# An antibody Fv against a Rap1a domain protein

The target, a Rap1a immunity protein domain-containing protein from Alphaproteobacteria: MKTAFGAIAVALALIGSPAHAEEPPEKSLSEFLDECAGNPDYCRAYTHAFIPAFIEKFSFNPDPACVPVEPYEAANTVLQYMFILGVEPEWAERSDGLAMAEAVLESYPCLTDE

The starting antibody Fv: VH: QVQLQESGPGLVKPSETLSLTCTVSGFFNVFNYWHWVRQAPGKGLEWLGVILAPSNRLYNTPFTSRLTISVDTSKNQFSLKLSSVTAADTAVYYCARQLSLALVHWGQGTLVTVSS VL: EIVLTQSPDFQSVTPKEKVTITCRASQSASNYLHWYQQKPDQSPKLLIKHASTLQSGIPSRFSGSGSGTDFTLTINSLEAEDAATYYCQQTYKLPWTFGQGTKLEIK

Predicted structure:
């Protein structure tokens, strides 16, 4: 219904905006992780879309083998790192976008290889 | 909603390993924080540790050498093993789920007695 | 390790009175301080999270305040069903710790 259509439209807007990953946060990492705990499919899809948008926005030029071709493998890895970050209150209070960017870079250091 | 249920032997001999299982109904996935907490009879609550399924574990300092928390995703379970138990390990053991750094969902608890 | 000291250890109270329980942290816990209620032979139940946020389904007579090292749980018209032991917990620094508990009984 309208809620399902609205959720899809919001997700597409986030994917279509490279700057979204860099903008001030809509929610904290703690709030994002609570949503994931109750709705893992949402967070897996969100993270799946975030990774390529983040790579393009910062003009990373990685080796094609750097990030796994199976999309949910990378998303699951990044999400697991975000949960590790969420144990620290200082990270739990930070924006989910900043935390996700950190998790991508820590999970795939080959992105920043010169 | 998420419901948690502890199970395991109620009696364990000294020097042996205490082994408990928490079965989770409702949501079970690797994107959660699963905790163990215990309470000795007539005493307060003591946090034992947490697992981020499948791989990351954090234990309270006194337990780092004796405690193992693990996950079996095929059975929607996480478990606790505490080795080399003594009478001081007699307690009610609770499993719990964290949201927003607070323990929101708790199992009913199971008493484990360490006795000869 | 952050040690939490609750006060009082025990209080006998009359229904409809206001009750205040304090929790003092040995070092700052910021606002990562939570309150639990435990009735006899039951599991703990979350009342207040992050010092002052009422958990869903908890009666509004419960409230929390404080930050840093000094925290307070208030019951603003005690009901007979509120007879229980109350625990504070900090999740600001590992290892996570609980206070020793405050037992409330009805006179």
């Amino acid at each position: 219904m309208k809620t399902a259509f609205g959720a899809i439209a919001v997700a597409l807007a986030l994917i279509g905006s490279p700057a979204h990953a860099e903008e001030p946060p809509e929610k904290s990492l703690s709030e994002f992780l609570d949503e994931c705990a109750g709705n893992p499919d949402y967070c897996r899809a969100y993270t799946h879309a975030f990774i390529p948008a983040f790579i393009e926005k910062f003009s990373f030029n990685p080796d094609p083998a750097c990030v796994p071709v199976e999309p949910y493998e990378a998303a699951n890895t990044v999400l697991q790192y975000m949960f590790i970050l969420g144990v620290e209150p200082e990270w739990a209070e930070r924006s989910d976008g900043l935390a996700m960017a950190e998790a991508v870079l820590e999970s795939y250091p080959c992105l920043t290889d010169e | 909603q998420v419901q948690l249920q502890e199970s395991g032997p109620g009696l364990v001999k000294p020097s042996e390993t205490l082994s408990l299982t928490c079965t989770v109904s409702g949501f079970f996935n690797v994107f959660n924080y699963w905790h163990w907490v215990r309470q000795a009879p007539g005493k307060g609550l003591e946090w034992l540790g947490v697992i981020l399924a499948p791989s990351n574990r954090l234990y309270n300092t006194p337990f780092t050498s004796r405690l193992t928390i693990s996950v079996d995703t095929s059975k929607n379970q996480f478990s606790l093993k505490l080795s080399s138990v003594t009478a001081a390990d007699t307690a009610v053991y609770y499993c719990a789920r964290q949201l927003s750094l607070a323990l929101v969902h708790w199992g009913q608890g199971t008493l484990v007695t360490v006795s000869s | 390790e952050i040690v939490l000291t609750q006060s009082p250890d025990f209080q006998s109270v009359t229904p409809k009175e206001k009750v205040t329980i304090t929790c003092r942290a040995s070092q700052s816990a910021s606002n990562y301080l939570h309150w639990y209620q435990q009735k006899p032979d039951q599991s703990p139940k979350l009342l207040i999270k992050h010092a002052s946020t009422l958990q869903s389904g908890i009666p509004s007579r419960f409230s929390g305040s404080g930050s840093g090292t000094d925290f307070t749980l208030t019951i603003n018209s005690l009901e007979a069903e509120d007879a229980a032991t109350y625990y504070c917990q900090q999740t600001y620094k590992l290892p996570w710790t609980f206070g020793q508990g405050t037992k409330l009984e009805i006179k």

Binder residues carry HC (heavy chain) or LC (light chain), and residues without a prefix belong to the target. Numbering runs sequentially along each chain and follows no antibody scheme. Every structure and binding outcome here is computed, not measured.

The site is mostly helical and spans two stretches of the target, S30 to P40 and N76 to E93. At the start, CDR-H1 bridges both, CDR-H2 lies against the hydrophobic F83, I84 and V87, and CDR-H3 meets D34. The light chain reaches P89 and E93. Each round mutates the best design so far, the incumbent, and is judged against it.

## Around the heavy-chain loops

HC S55, in CDR-H2, has no lasting contact with the target. If we swap in HC S55→H, does the binder hold on any differently?

Not really: predicted binding is about the same, and the starting design stays. The histidine only grazes Q80, probably too lightly to matter.

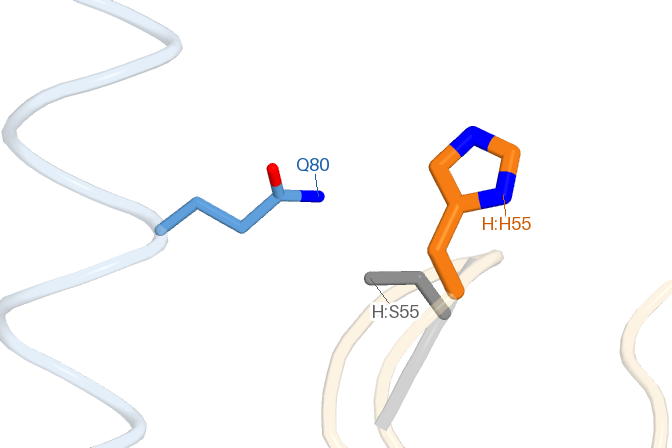
HC S55→H beside target Q80, with the old side chain gray, the new one orange and the target blue. Only one of the repeated predictions is pictured each time, with dashes for its possible hydrogen bonds; the discussion ignores those that don't recur across predictions.

HC F31, in CDR-H1, rests against P40, L79 and F83. How does HC F31→I look for binding?

Poor: predicted binding deteriorates sharply, and the phenylalanine stays. The variant cannot be placed reliably on the target. Isoleucine is still hydrophobic, so the ring's reach and flat face may be what is missing.

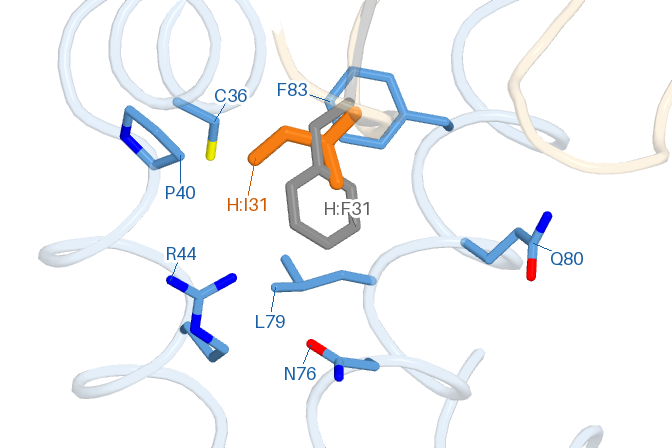
HC F31→I among target residues including P40, L79 and F83.

HC L101, in CDR-H3, brushes G86, V87, P89 and A92. If we make HC L101→I, do we lose affinity?

Yes, predicted affinity falls steeply, and the mutation is dropped. No dependable complex emerges. Isoleucine branches next to the backbone, which might strain the loop, though such faint contacts do not explain so large a loss.

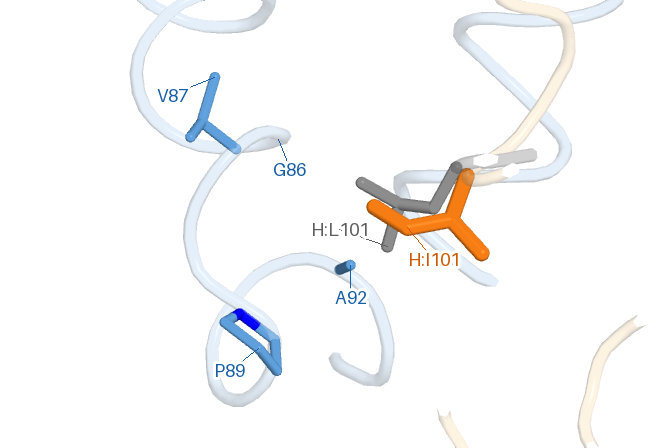
HC L101→I near target G86, V87, P89 and A92.

That leaves HC L101 skimming the same four residues. How would you describe the impact of HC L101→S?

Positive, by the prediction, and this variant becomes the incumbent. Serine makes no consistent target contact, while HC P54 now meets Q80. A small, polar side chain may let the heavy chain settle in a way that neither leucine nor isoleucine allows.

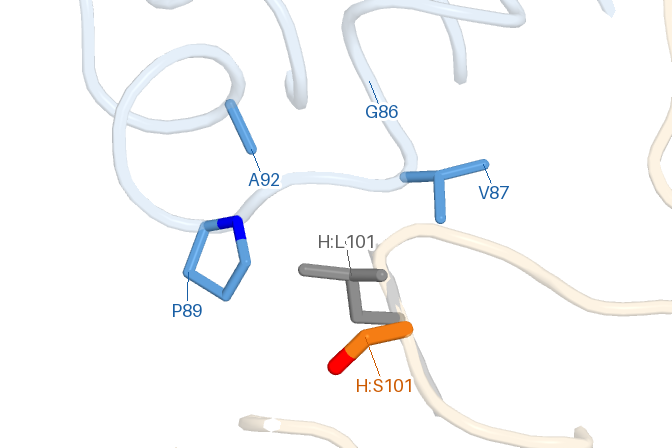
HC L101→S near target G86, V87, P89 and A92.

## CDR-H1 and CDR-H3 against the helices

In this incumbent, HC F31 lies against N76, L79 and F83. Can you tell whether HC F31→A improves affinity?

It does not: predicted affinity drops a long way, and the incumbent stands. The binder's placement becomes uncertain. A lone methyl group presumably leaves empty most of the space that the ring fills.

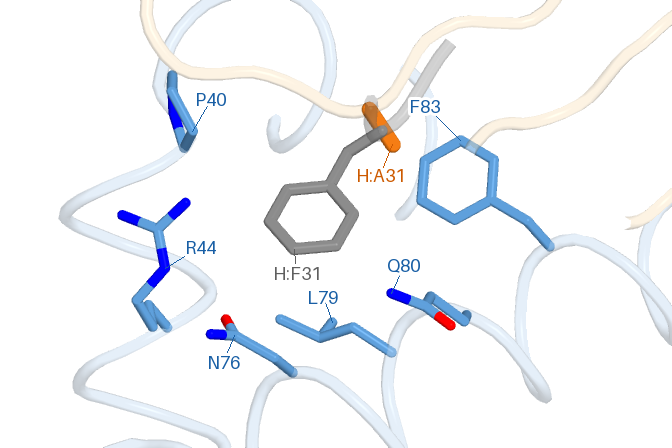
HC F31→A, laid onto the earlier design's pose, with target residues including N76, L79 and F83.

HC S100, in CDR-H3, hydrogen-bonds to D34 through both its side chain and its backbone. If we introduce HC S100→Y, should we expect the binder to improve?

No, expect a severe decline, so the serine stays. The prediction offers no trustworthy arrangement. Tyrosine carries its hydroxyl much farther from the backbone, so it probably cannot reproduce serine's close, double hold on the carboxylate.

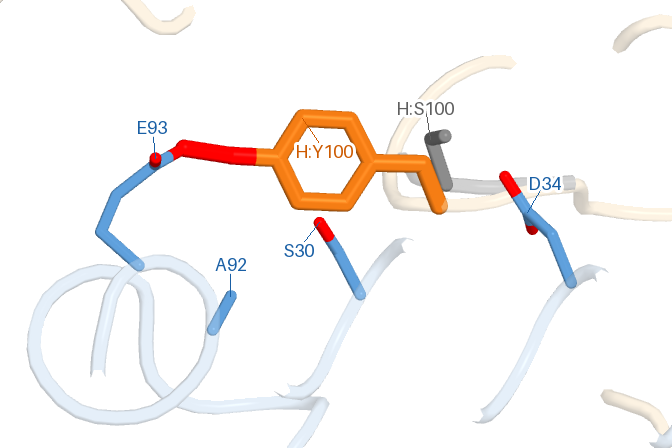
HC S100→Y with target S30, D34, A92 and E93.

HC Y33, in CDR-H1, leans on F83 and hydrogen-bonds to its backbone, while HC L99, in CDR-H3, sits against D34. With HC Y33→W and HC L99→F together, does the binder hold on any differently?

Yes, it is predicted to lose much of its hold, and neither mutation is kept. No binding mode is convincing. Both side chains grow, making crowding plausible, but the loss cannot be assigned to either alone.

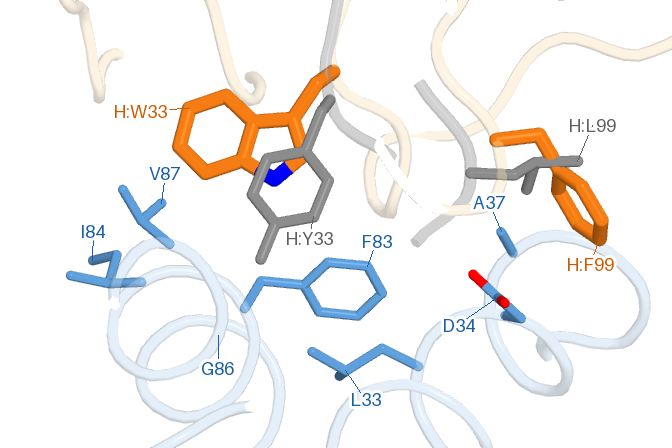
HC Y33→W and HC L99→F with target residues including D34, F83 and V87.

HC F31 still contacts N76, L79 and F83. How does HC F31→W look for binding?

Promising: predicted binding improves, and tryptophan joins HC S101 in the incumbent. It keeps those contacts and adds Q80, while HC Y33 picks up L33. The broader ring likely covers more of a surface that isoleucine and alanine are too small to span.

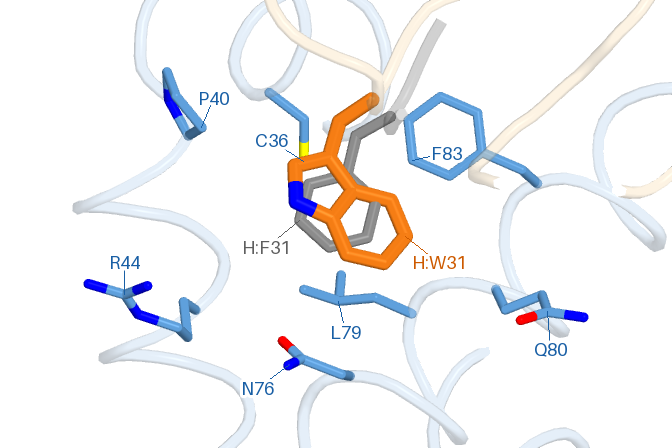
HC F31→W with target residues including N76, L79, Q80 and F83.

## Light- and heavy-chain contacts across the site

LC Y32, in CDR-L1, lies across P89 and E93 and hydrogen-bonds to E93. If we make LC Y32→P, do we lose affinity?

Yes, computed affinity falls heavily, and the tyrosine stays. Proline just reaches P89 and loses E93 altogether. The missing aromatic ring and hydroxyl are the likely cause, and proline may also distort the loop.

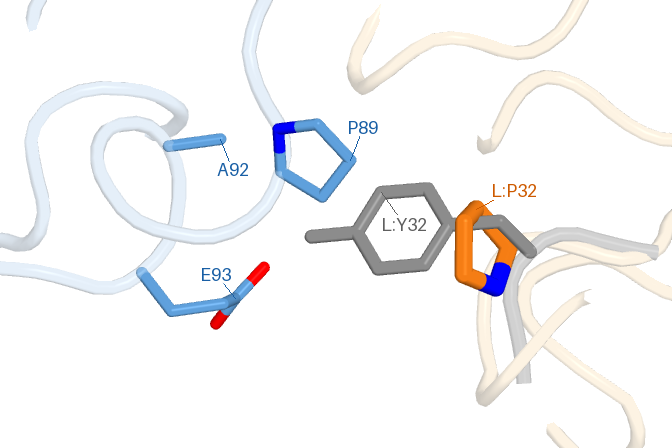
LC Y32→P with target P89, A92 and E93.

HC A53, in CDR-H2, tucks against F83. How would you describe the impact of HC A53→M on binding?

Strongly negative in the prediction, so the alanine remains. Methionine touches both Q80 and F83, but its neighbour HC L52 gives up F83 and I84 for V87. The longer side chain seems to gain its own contact by displacing more useful packing next door.

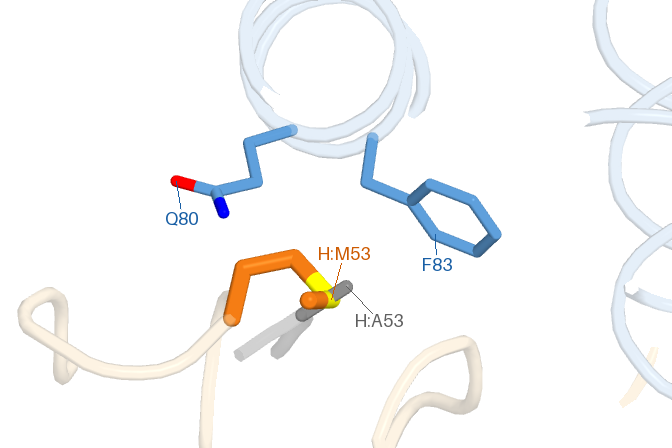
HC A53→M with target Q80 and F83.

HC L99, in CDR-H3, presses against the acidic D34. Could you say whether HC L99→K improves affinity?

It does not: modelled affinity drops sharply, and the leucine is kept. Lysine forms no salt bridge and scarcely meets D34. Elsewhere, HC F27 loses P40, HC L52 loses F83, and HC R97 loses its hydrogen bond to the A37 backbone. New contacts from HC L52 to V87 and HC A53 to Q80 apparently cannot compensate. Leucine's packing may help seat the surrounding loops.

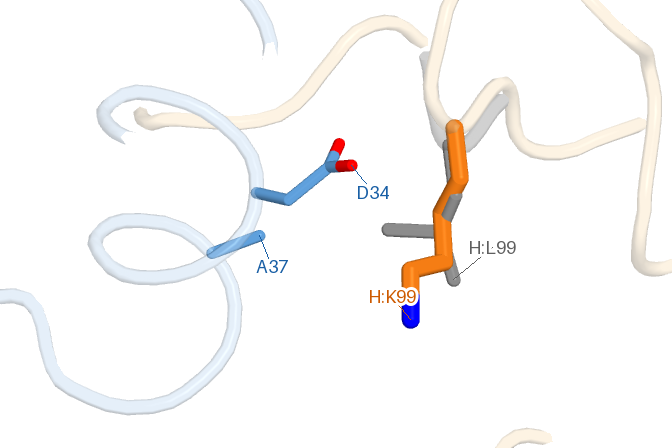
HC L99→K with target D34 and A37.

LC Y92, in CDR-L3, rests on P89. If we introduce LC Y92→V, should we expect an improvement?

No, expect a decline, and the incumbent is unchanged. Valine makes only glancing contact with P89. Aromatic rings stack well on proline, and valine is probably too short to substitute.

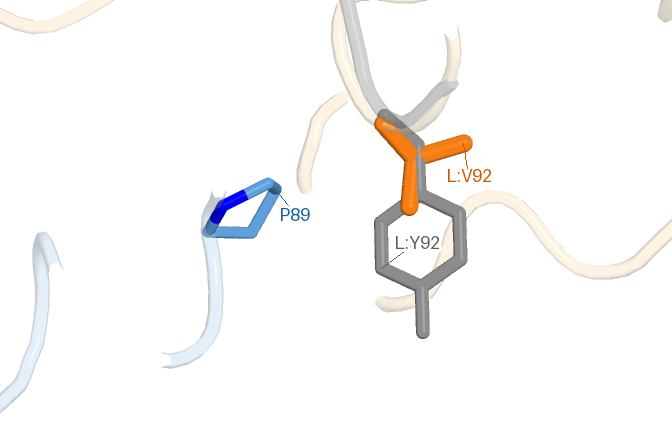
LC Y92→V beside target P89.

HC P54, in CDR-H2, sits against Q80. If we swap in HC P54→G, does the binder grip the target any differently?

Yes, it is predicted to hold on better, and glycine is carried forward with HC W31 and HC S101. Glycine has no regular target contact, but HC A53 now reaches Q80. Removing proline's backbone constraint may let the loop fit the helix more closely.

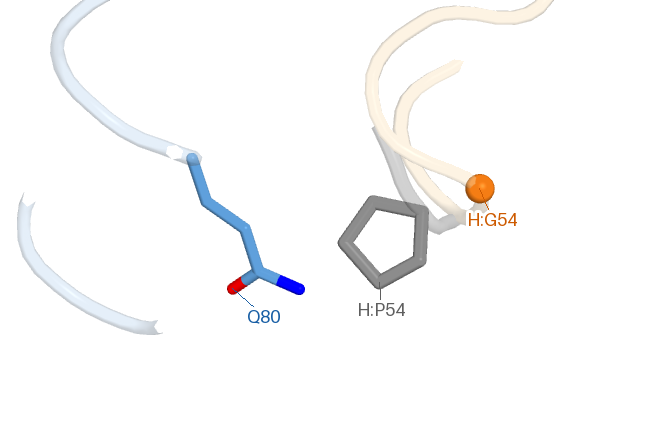
HC P54→G beside target Q80.

## CDR-L1 beside P89 and E93

LC Y32 still covers P89 and E93, with a hydrogen bond to the latter. How does LC Y32→D look for binding?

Very poor: predicted binding deteriorates greatly, and the variant is set aside. Aspartate gives up the packing and puts a negative charge near E93, so repulsion probably compounds the loss of the ring.

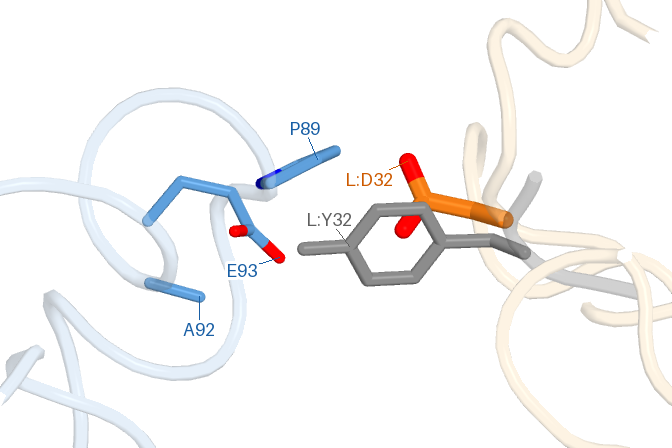
LC Y32→D with target P89, A92 and E93.

Consider a positive charge in place of that same tyrosine. If we make LC Y32→R, do we lose affinity?

Yes, predicted affinity again falls steeply, and LC Y32 remains. Yet arginine contacts P89 and forms a salt bridge with E93, so the contacts do not explain the result. Perhaps ordering and desolvating a flexible, charged side chain costs more than the bridge returns.

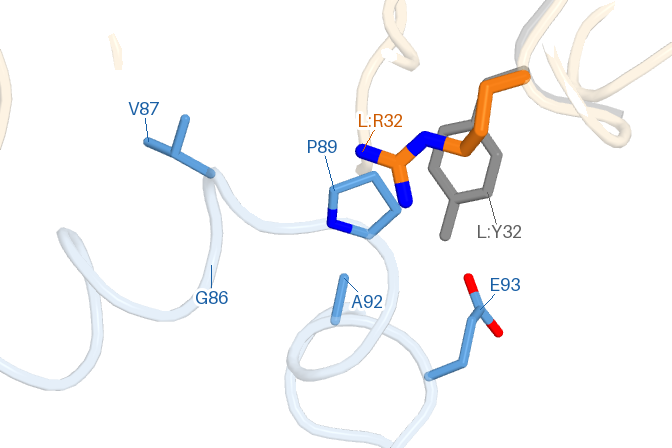
LC Y32→R with target residues including P89 and E93.

## The heavy-chain face and its surroundings

In CDR-H1, HC N29 hydrogen-bonds to the A37 backbone and touches P40, while HC N32 sits against A37. How would you describe the joint impact of HC N29→Y and HC N32→R?

The prediction is strongly negative, and both asparagines stay. The complex no longer takes a well-defined form. Larger side chains may not fit so near the target backbone, although this round cannot separate their effects.

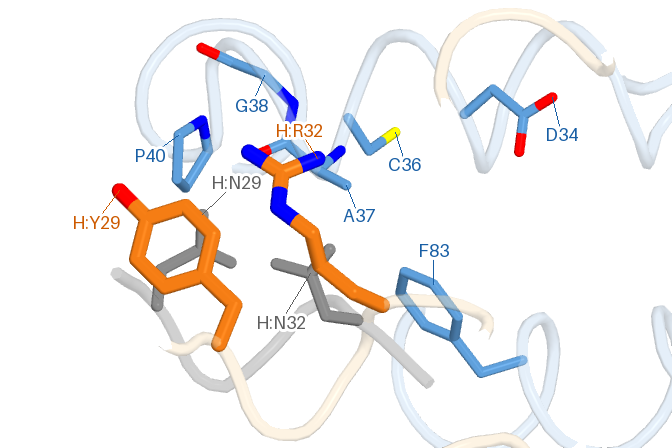
HC N29→Y and HC N32→R with target residues including A37, G38 and P40.

HC W31 now contacts C36, P40, N76, L79, Q80 and F83. Can you tell whether HC W31→T improves affinity?

It does not: computed affinity drops drastically, and tryptophan is retained. The variant has no reliable position on the target. Like isoleucine and alanine, threonine probably lacks the surface to bridge the two stretches of the site.

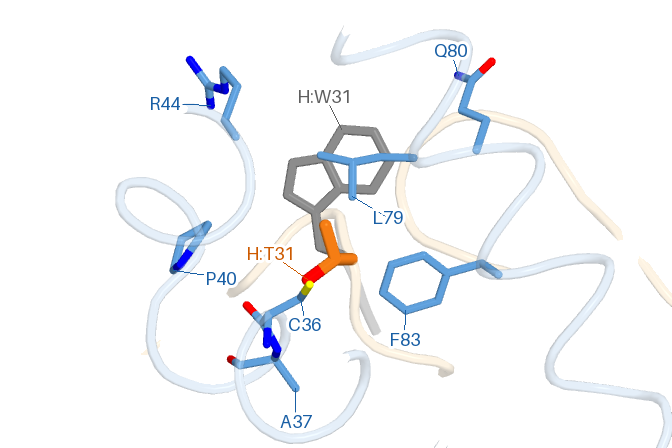
HC W31→T, laid onto the earlier design's pose, with target residues including P40, L79, Q80 and F83.

Neither HC R57, in CDR-H2, nor HC Q98, in CDR-H3, keeps up any contact with the target. If we introduce HC R57→T and HC Q98→A, should we expect the binder to improve?

Yes, improvement is expected, and both enter the incumbent. Neither new residue engages the target consistently, so direct contacts offer no explanation. Shorter side chains might ease the loops into position, but neither mutation can be credited individually.

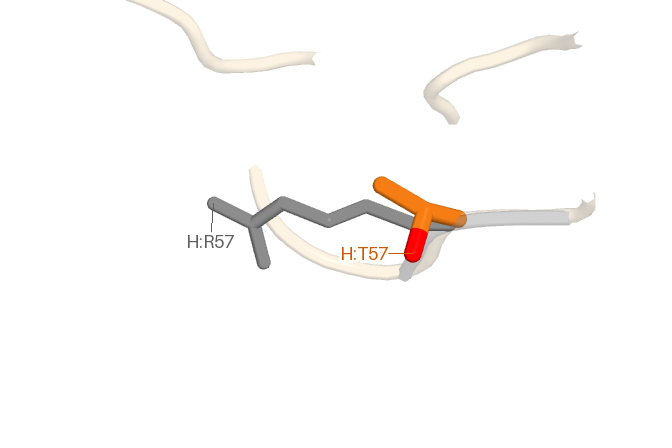
HC R57→T, with no target residue near enough to be drawn.

## The whole interface

The best design overall carries HC F31→W, HC P54→G, HC R57→T, HC Q98→A and HC L101→S, and is predicted to bind far better than the start.

Its sequence: VH: QVQLQESGPGLVKPSETLSLTCTVSGFFNVWNYWHWVRQAPGKGLEWLGVILAGSNTLYNTPFTSRLTISVDTSKNQFSLKLSSVTAADTAVYYCARALSSALVHWGQGTLVTVSS VL: EIVLTQSPDFQSVTPKEKVTITCRASQSASNYLHWYQQKPDQSPKLLIKHASTLQSGIPSRFSGSGSGTDFTLTINSLEAEDAATYYCQQTYKLPWTFGQGTKLEIK

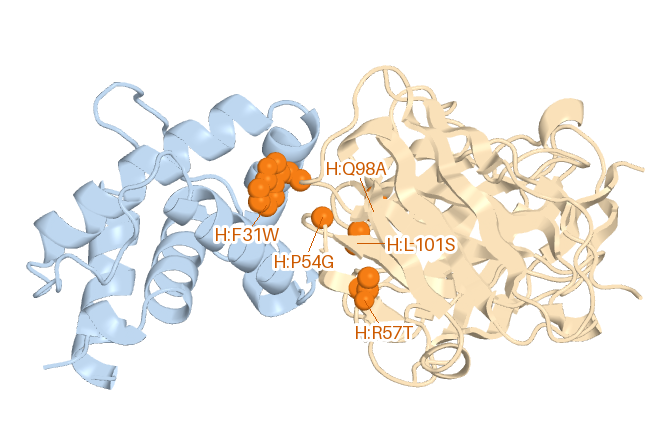
The final complex, with the target pale blue, the binder pale orange and side chains that differ from the start as orange spheres.

What does this target want from a binder? The predictions favor a large aromatic at HC 31, preferably tryptophan, against P40, N76, L79, Q80 and F83. Beside it, HC Y33 hydrogen-bonds to the F83 backbone, and HC L52, HC A53, HC N56 and HC L58 cover the hydrophobic strip of F83, I84 and V87.

On the other stretch, they favor compact hydrogen-bonding residues: HC S100 at S30 and D34, and HC N29 at the A37 backbone, which HC R97 also reaches. HC F27, HC N32 and HC L99 supply the surrounding packing. At P89 they favor tyrosines at both LC 32 and LC 92, with the former also hydrogen-bonding to E93.

Around these contacts, the predictions favor small residues: glycine at HC 54, serine at HC 101, and HC T57 with HC A98 as a pair. They argue against shrinking the aromatics at HC 31, LC 32 and LC 92, adding bulk at HC 53 or HC 100, and placing isoleucine at HC 101. They also disfavor charge at HC 99 or LC 32, even when it complements the nearby acid on the target.